A histidine sits on a strand at the heart of this target site, with acidic residues, tyrosines and a hydrophobic patch nearby. The target is a bacterial Lcl C-terminal domain-containing protein, and the binder is a helical miniprotein of 67 residues.

Target: MKTMKIFIYLSLAMSSLSTYAQCDFITENSSVIDIKNNLEWQACTFGMQWNKENGCTGEPTPLTLSTAFGEAKKQGNGWRLPNIEELSLLSSNSCLKNDLFKSYFDIPQDNGEGASPYWSSTQIQSIPYLYYTFDMINHYIDGHTIEMTYPVRFVRDVMVDDDLIL

Starting binder: MTLEEFIEKMQSGQISSMSRKRFYDLLESVGGDPRKLLARFEAAGSNAPQQVDVIARLRFLIAEQEA

That histidine is H144. Every residue numbered above 100 here is the target's, and the rest are the binder's. The structures and effects on binding are a model's presumably sensible guesses, and none has been measured. Each design mutates the parent sequence, meaning the best binder so far.

## Design 1: Two arginines

R20 in helix 2 lies against Y140 and forms a salt bridge with D142, while R57 in helix 4 touches H144. What follows from R to V at position 20 with R to N at position 57?

Result: The pair is predicted to impair binding severely, leaving no reliable pose. Losing the salt bridge is a plausible cause, though the two effects cannot be separated here.

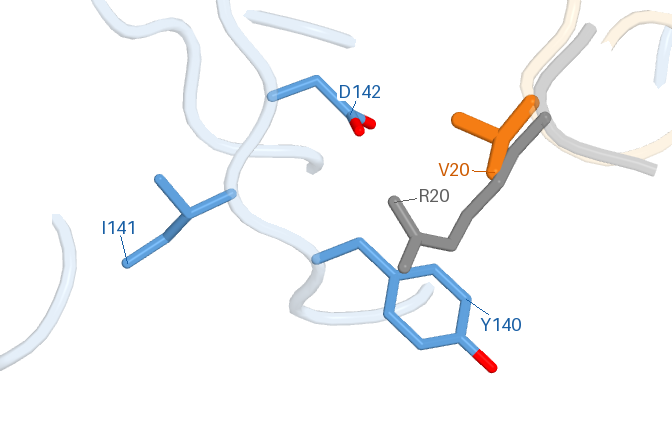
R to V at position 20, overlaid on the parent's pose, with the old side chain gray, the new one orange and target Y140, I141 and D142 blue. Each close-up shows one of several predicted models, with close polar atoms joined by dashes; the text follows the consensus of the predictions, so the two can differ.

## Design 2: A longer acid

D53 in helix 4 hydrogen-bonds to H144 and T145, including the T145 backbone, and rests against H144 and M148. How does D to E at position 53 fare?

Result: It ranks far worse and cannot be placed with confidence. The charge is unchanged, so the extra carbon probably spoils the hydrogen-bond geometry.

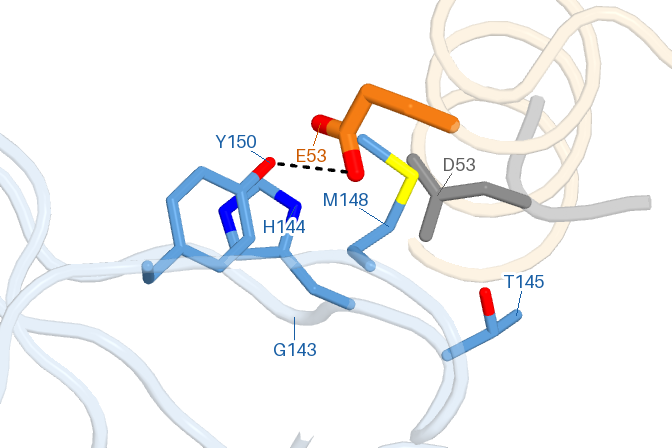
D to E at position 53, with target H144, T145 and M148.

## Design 3: A loop amide

S16 only grazes M148. What does S to N at position 16 do?

Result: Predicted binding is essentially unchanged. N16 likewise just brushes M148.

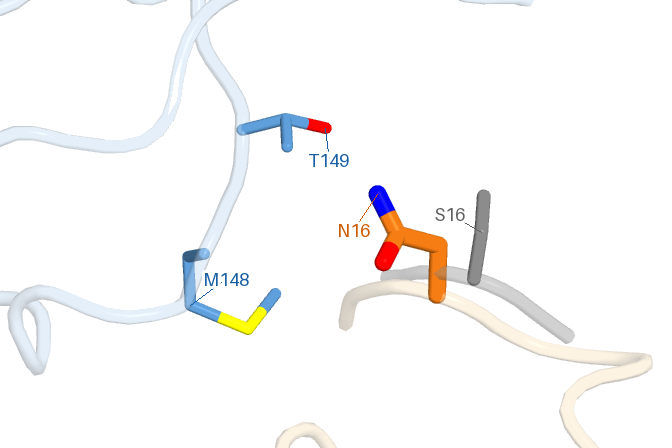
S to N at position 16, with target M148 and T149.

## Design 4: Two tyrosines

D53 bonds to H144 and T145, while A56 lightly touches L130 and T145. What about D to Y at position 53 with A to Y at position 56?

Result: This is expected to hurt greatly, and no trustworthy pose emerges. The rings may crowd the interface and remove the aspartate's bonds, but neither alone can be blamed.

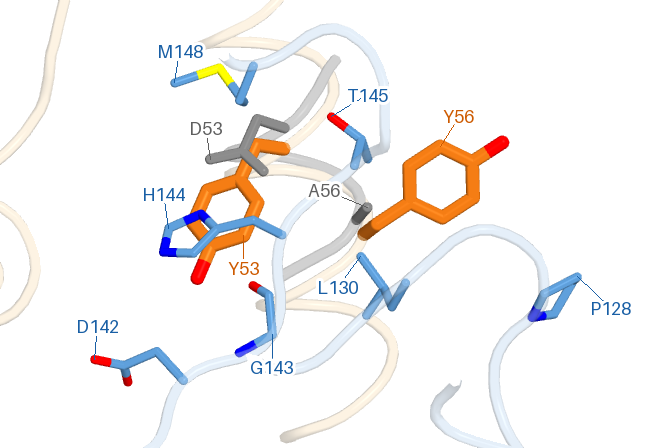
D to Y at position 53 and A to Y at position 56, overlaid on the parent's pose, with target L130, H144 and T145.

## Design 5: A loop lysine

S17 skims N111, E113 and M148. Does S to K at position 17 matter?

Result: The design scores about level with the parent sequence. K17 hydrogen-bonds to the T149 backbone, a gain perhaps offset by P49 leaving E147.

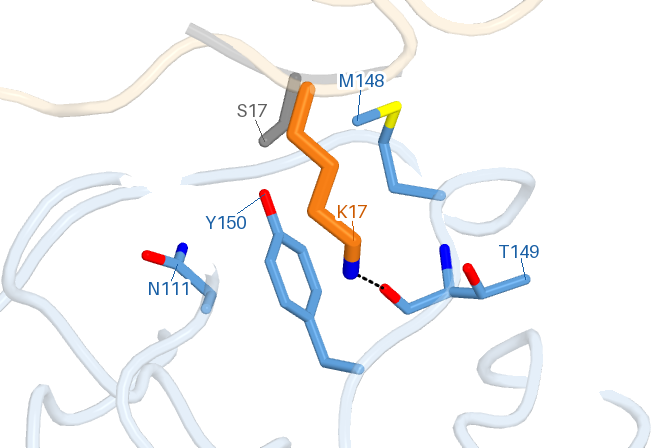
S to K at position 17, with target N111, T149 and Y150.

## Design 6: A loop histidine

S17 still has only those faint contacts. How does S to H at position 17 compare?

Result: It is predicted to improve binding and becomes the parent sequence. H17 settles against N111 and Y150, its ring probably filling space that serine cannot reach.

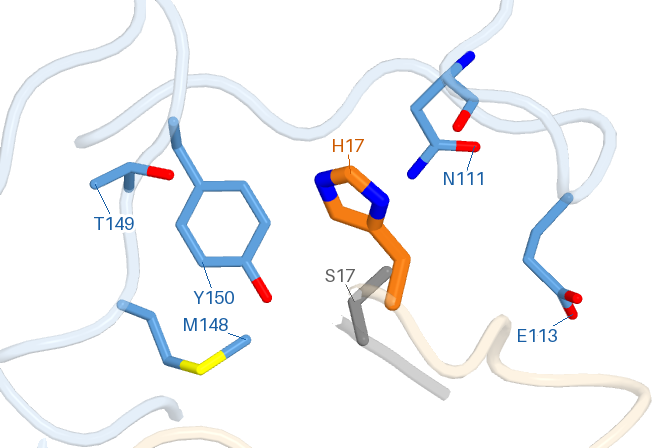
S to H at position 17, with target N111, E113 and Y150.

## Design 7: Beside the histidine

S16, now next to H17, grazes M148. What does S to N at position 16 do here?

Result: The design ranks far better and is carried forward. N16 still hardly meets M148, but I15 now touches E113, and H17 gains P117 and a hydrogen bond to Y150, while F60 loses L130. Since the same mutation is neutral beside S17, it may shape the loop in a way that histidine can exploit.

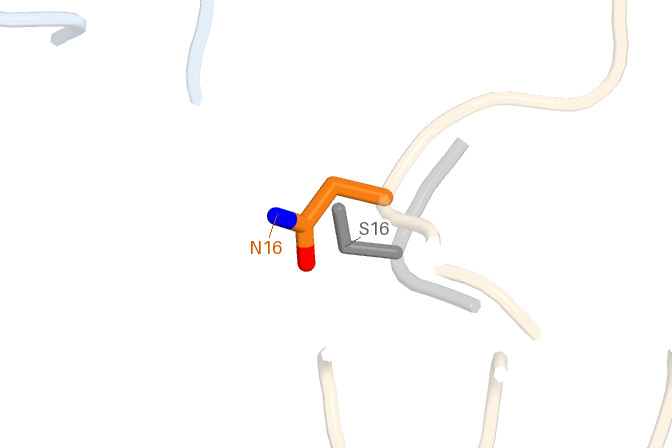
S to N at position 16, with no target residue near enough to draw.

## Design 8: A larger ring

F60 in helix 4 rests on I127. What comes of F to W at position 60?

Result: Little change in binding is expected. W60 covers I124, I127, L130 and G143, but R57 loses its hydrogen bond to the G143 backbone, possibly cancelling the gain.

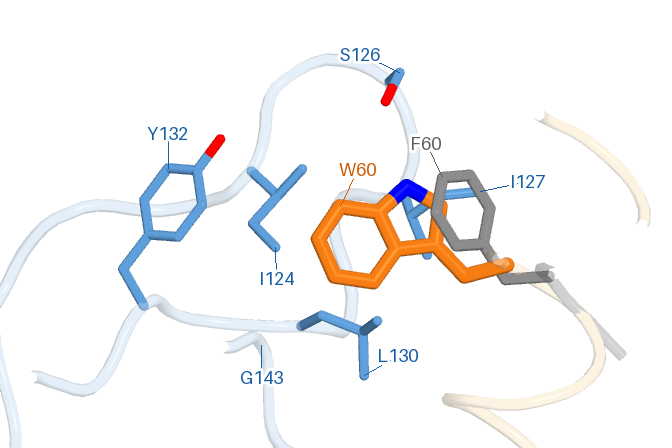
F to W at position 60, with target I124, I127, L130 and G143.

## Design 9: Two positive charges

K21 in helix 2 has no lasting target contact. R57 now pairs with D142, bonds to the G143 backbone and lies along G143 and H144. What about K to V at position 21 with R to N at position 57?

Result: Together they are predicted to boost binding, and both are kept. V21 makes no steady contact and N57 retains only the backbone bond, so the contacts do not explain the gain.

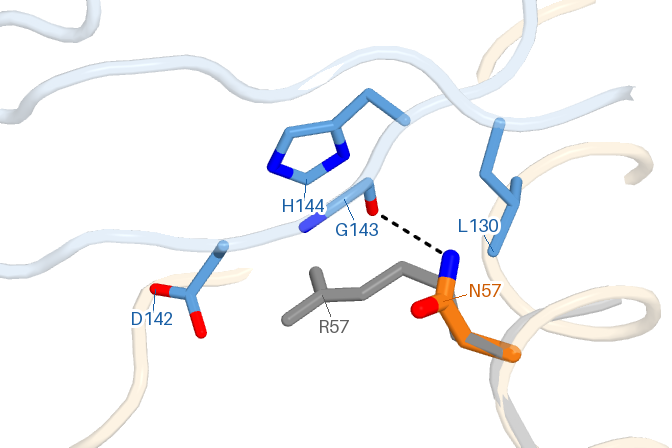
R to N at position 57, with target D142, G143 and H144.

## Design 10: Acid to hydrocarbon

D53 still bonds to H144 and T145 and touches M148. How does D to L at position 53 fare?

Result: It scores far below the parent sequence. The binder adopts a different pose, with L53 against Y132 and D142. Leucine resembles aspartate in shape, so the missing polar group is the likely cause.

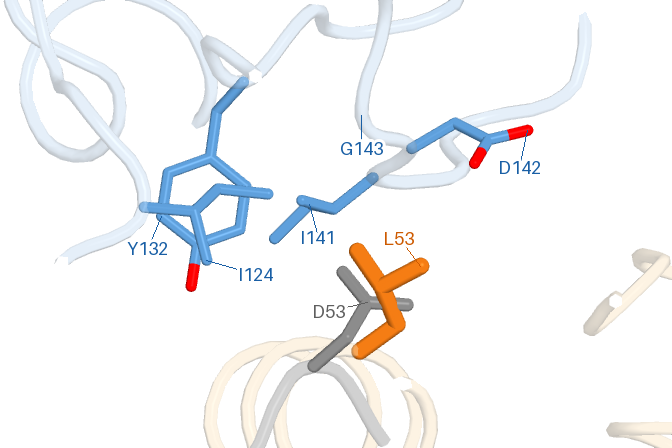
D to L at position 53, with the parent overlaid on the new pose near target Y132 and D142.

## Design 11: A hydroxyl and an acid

F6 in helix 1 brushes E113, with which R22 in helix 2 forms a salt bridge. What follows from F to Y at position 6 with R to D at position 22?

Result: The pair is predicted to diminish binding sharply. Y6 has no steady contact, D22 sits near E113, H17 loses N111, and S19 stops packing against E113. Repulsion between the acids is a likely cause, though neither mutation is tested alone.

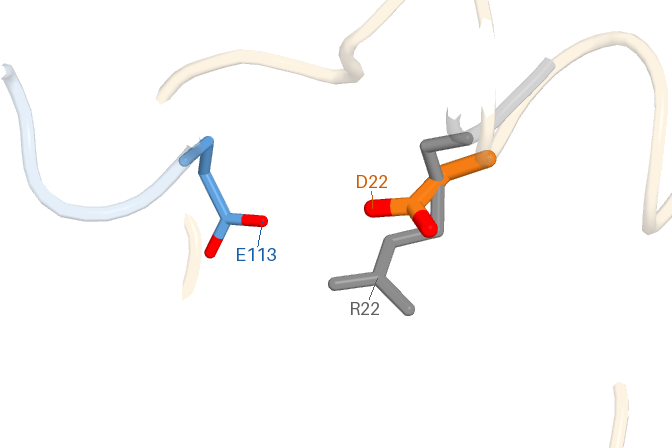
R to D at position 22, with target E113.

## Design 12: An isomer

I55 in helix 4 makes no consistent contact with the target. Does I to L at position 55 matter?

Result: It is expected to help and joins the parent sequence. L55 also stays off the target, so the effect is probably indirect. H17 and N57 gain H144 and Y24 meets Y140, while packing is lost between H17 and N111, S19 and E113, and P49 and E147.

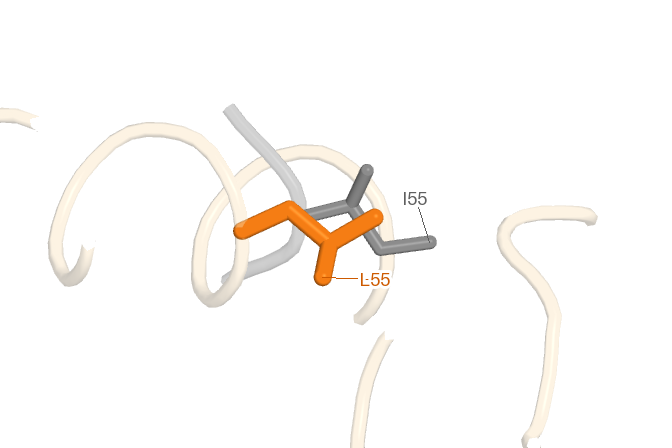
I to L at position 55, with no target residue near enough to draw.

## Design 13: Lysine near an acid

I15 in the loop leans on E113. What does I to K at position 15 do?

Result: The design ranks far worse. Despite its opposite charge, K15 holds no contact with E113. H17 loses P117 and H144, and S19 loses its bond to the E113 backbone. A disturbed loop seems to outweigh new contacts at R20, V21 and A56.

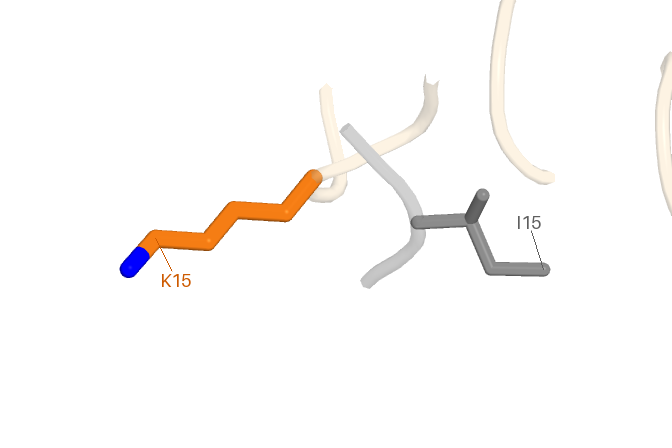
I to K at position 15, with the parent overlaid on the new pose and no target residue near enough to draw.

## Design 14: Amide to acid

N57 bonds to the G143 backbone and touches H144. What about N to D at position 57?

Result: This is predicted to impair binding greatly, with no dependable pose. Aspartate lacks the amide's hydrogen-bond donor and may be repelled by D142.

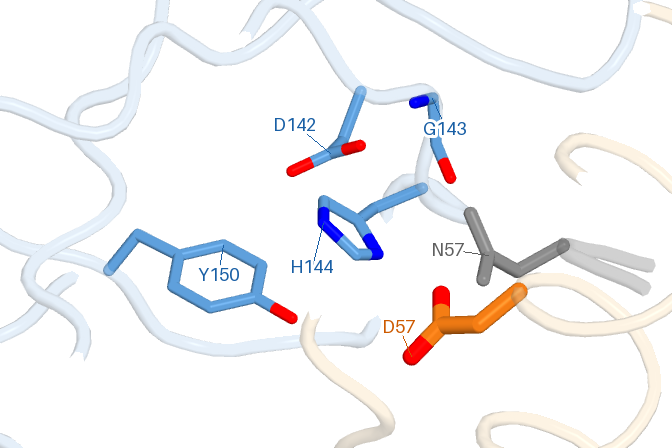
N to D at position 57, with target D142, G143 and H144.

## Design 15: Two branched side chains

H17 contacts P117 and H144 and bonds to Y150. R20 engages Y140, D142 and the I141 backbone. How does H to V at position 17 with R to I at position 20 fare?

Result: It scores far below the parent sequence, and its placement is uncertain. Neither new side chain can form polar bonds, so either loss could be responsible.

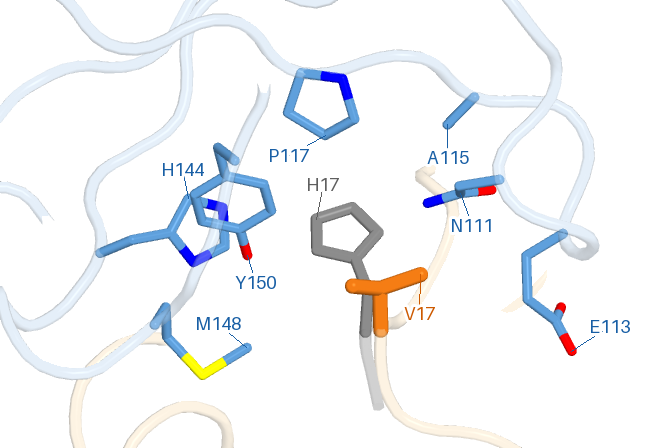
H to V at position 17, with target P117, H144 and Y150.

## Design 16: An extra carbon

V21 by now rests against N138. What comes of V to L at position 21?

Result: The mutation is expected to hurt badly. L21 merely skims E113, G114, N138 and Y140, while I15 loses E113 and H17 loses P117 and H144. The longer side chain may nudge the loop out of place.

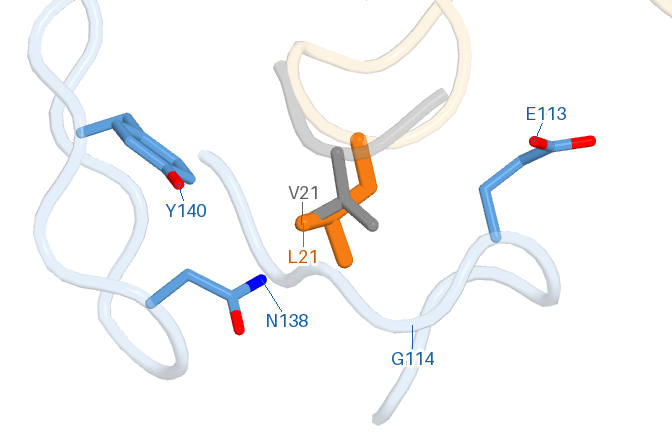
V to L at position 21, with target E113, G114, N138 and Y140.

## Design 17: Amide to arginine

N57 still engages H144 and the G143 backbone. What does N to R at position 57, restoring the starting residue, do?

Result: It ranks far worse. R57 touches H144 but lacks the backbone bond. P49 regains E147, yet H17 loses H144, Y24 loses Y140 and F60 loses Y132. The compact amide apparently fits this parent sequence better, suggesting that it contributes in design 9 and that losing R20 drives the drop in design 1.

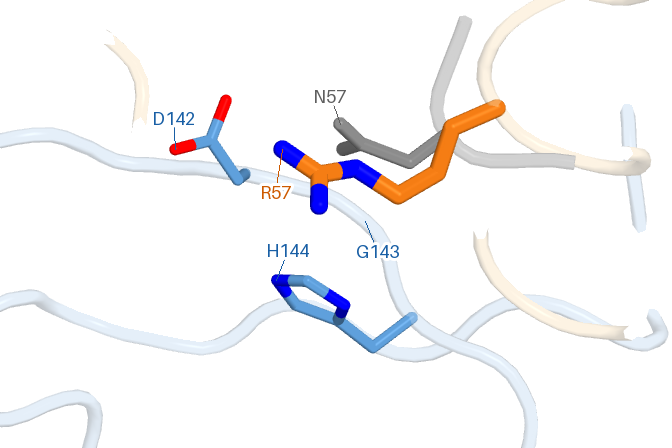
N to R at position 57, with target D142, G143 and H144.

## Design 18: A helix lysine

L61 in helix 4 just reaches D142. How does L to K at position 61 fare?

Result: It is predicted to diminish binding strongly. K61 forms a salt bridge with D142, but the pose shifts, parting I15 from E113 and H17 from P117 and H144. The bridge probably gains less than the loop loses.

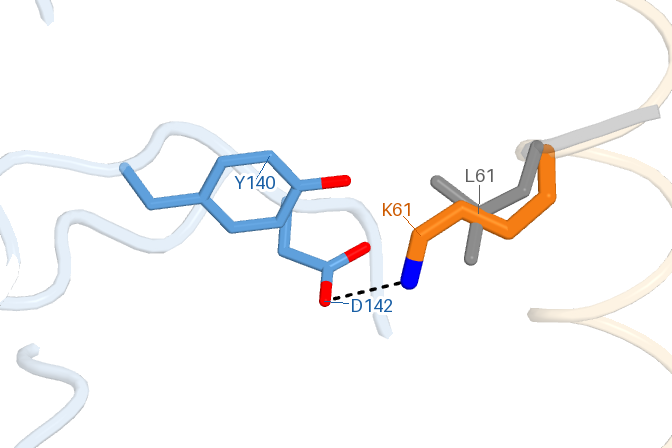
L to K at position 61, with target Y140 and D142.

## What the predictions favor

The best is design 12, carrying N16, H17, V21, L55 and N57. It ranks far better than the starting binder, and its interface is predicted with confidence.

Final binder: MTLEEFIEKMQSGQINHMSRVRFYDLLESVGGDPRKLLARFEAAGSNAPQQVDVLANLRFLIAEQEA

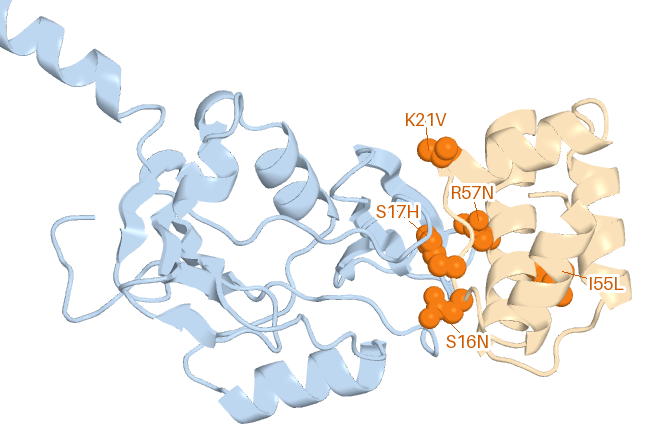
The final complex, with the target pale blue, the binder pale orange and side chains that differ from the start as orange spheres.

The predictions favor closely fitted polar groups around the target's H144: aspartate at binder position 53 for H144 and T145, asparagine at 57 for the G143 backbone, and histidine at 17, supported by asparagine at 16, for P117 and Y150. Arginines at 20 and 22 match the acids D142 and E113. Packing comes from isoleucine at 15, a small valine at 21, tyrosine at 24 and an aromatic ring at 60 on the patch of I124, I127 and L130, with leucine preferred off the interface at 55.

They disfavor a longer or nonpolar residue at 53, acids facing the target's acids, extra bulk at 21 or 57 in the final design, and lysine at 15 or 61. In these models, a new contact is a poor trade if it loosens the loop around H17.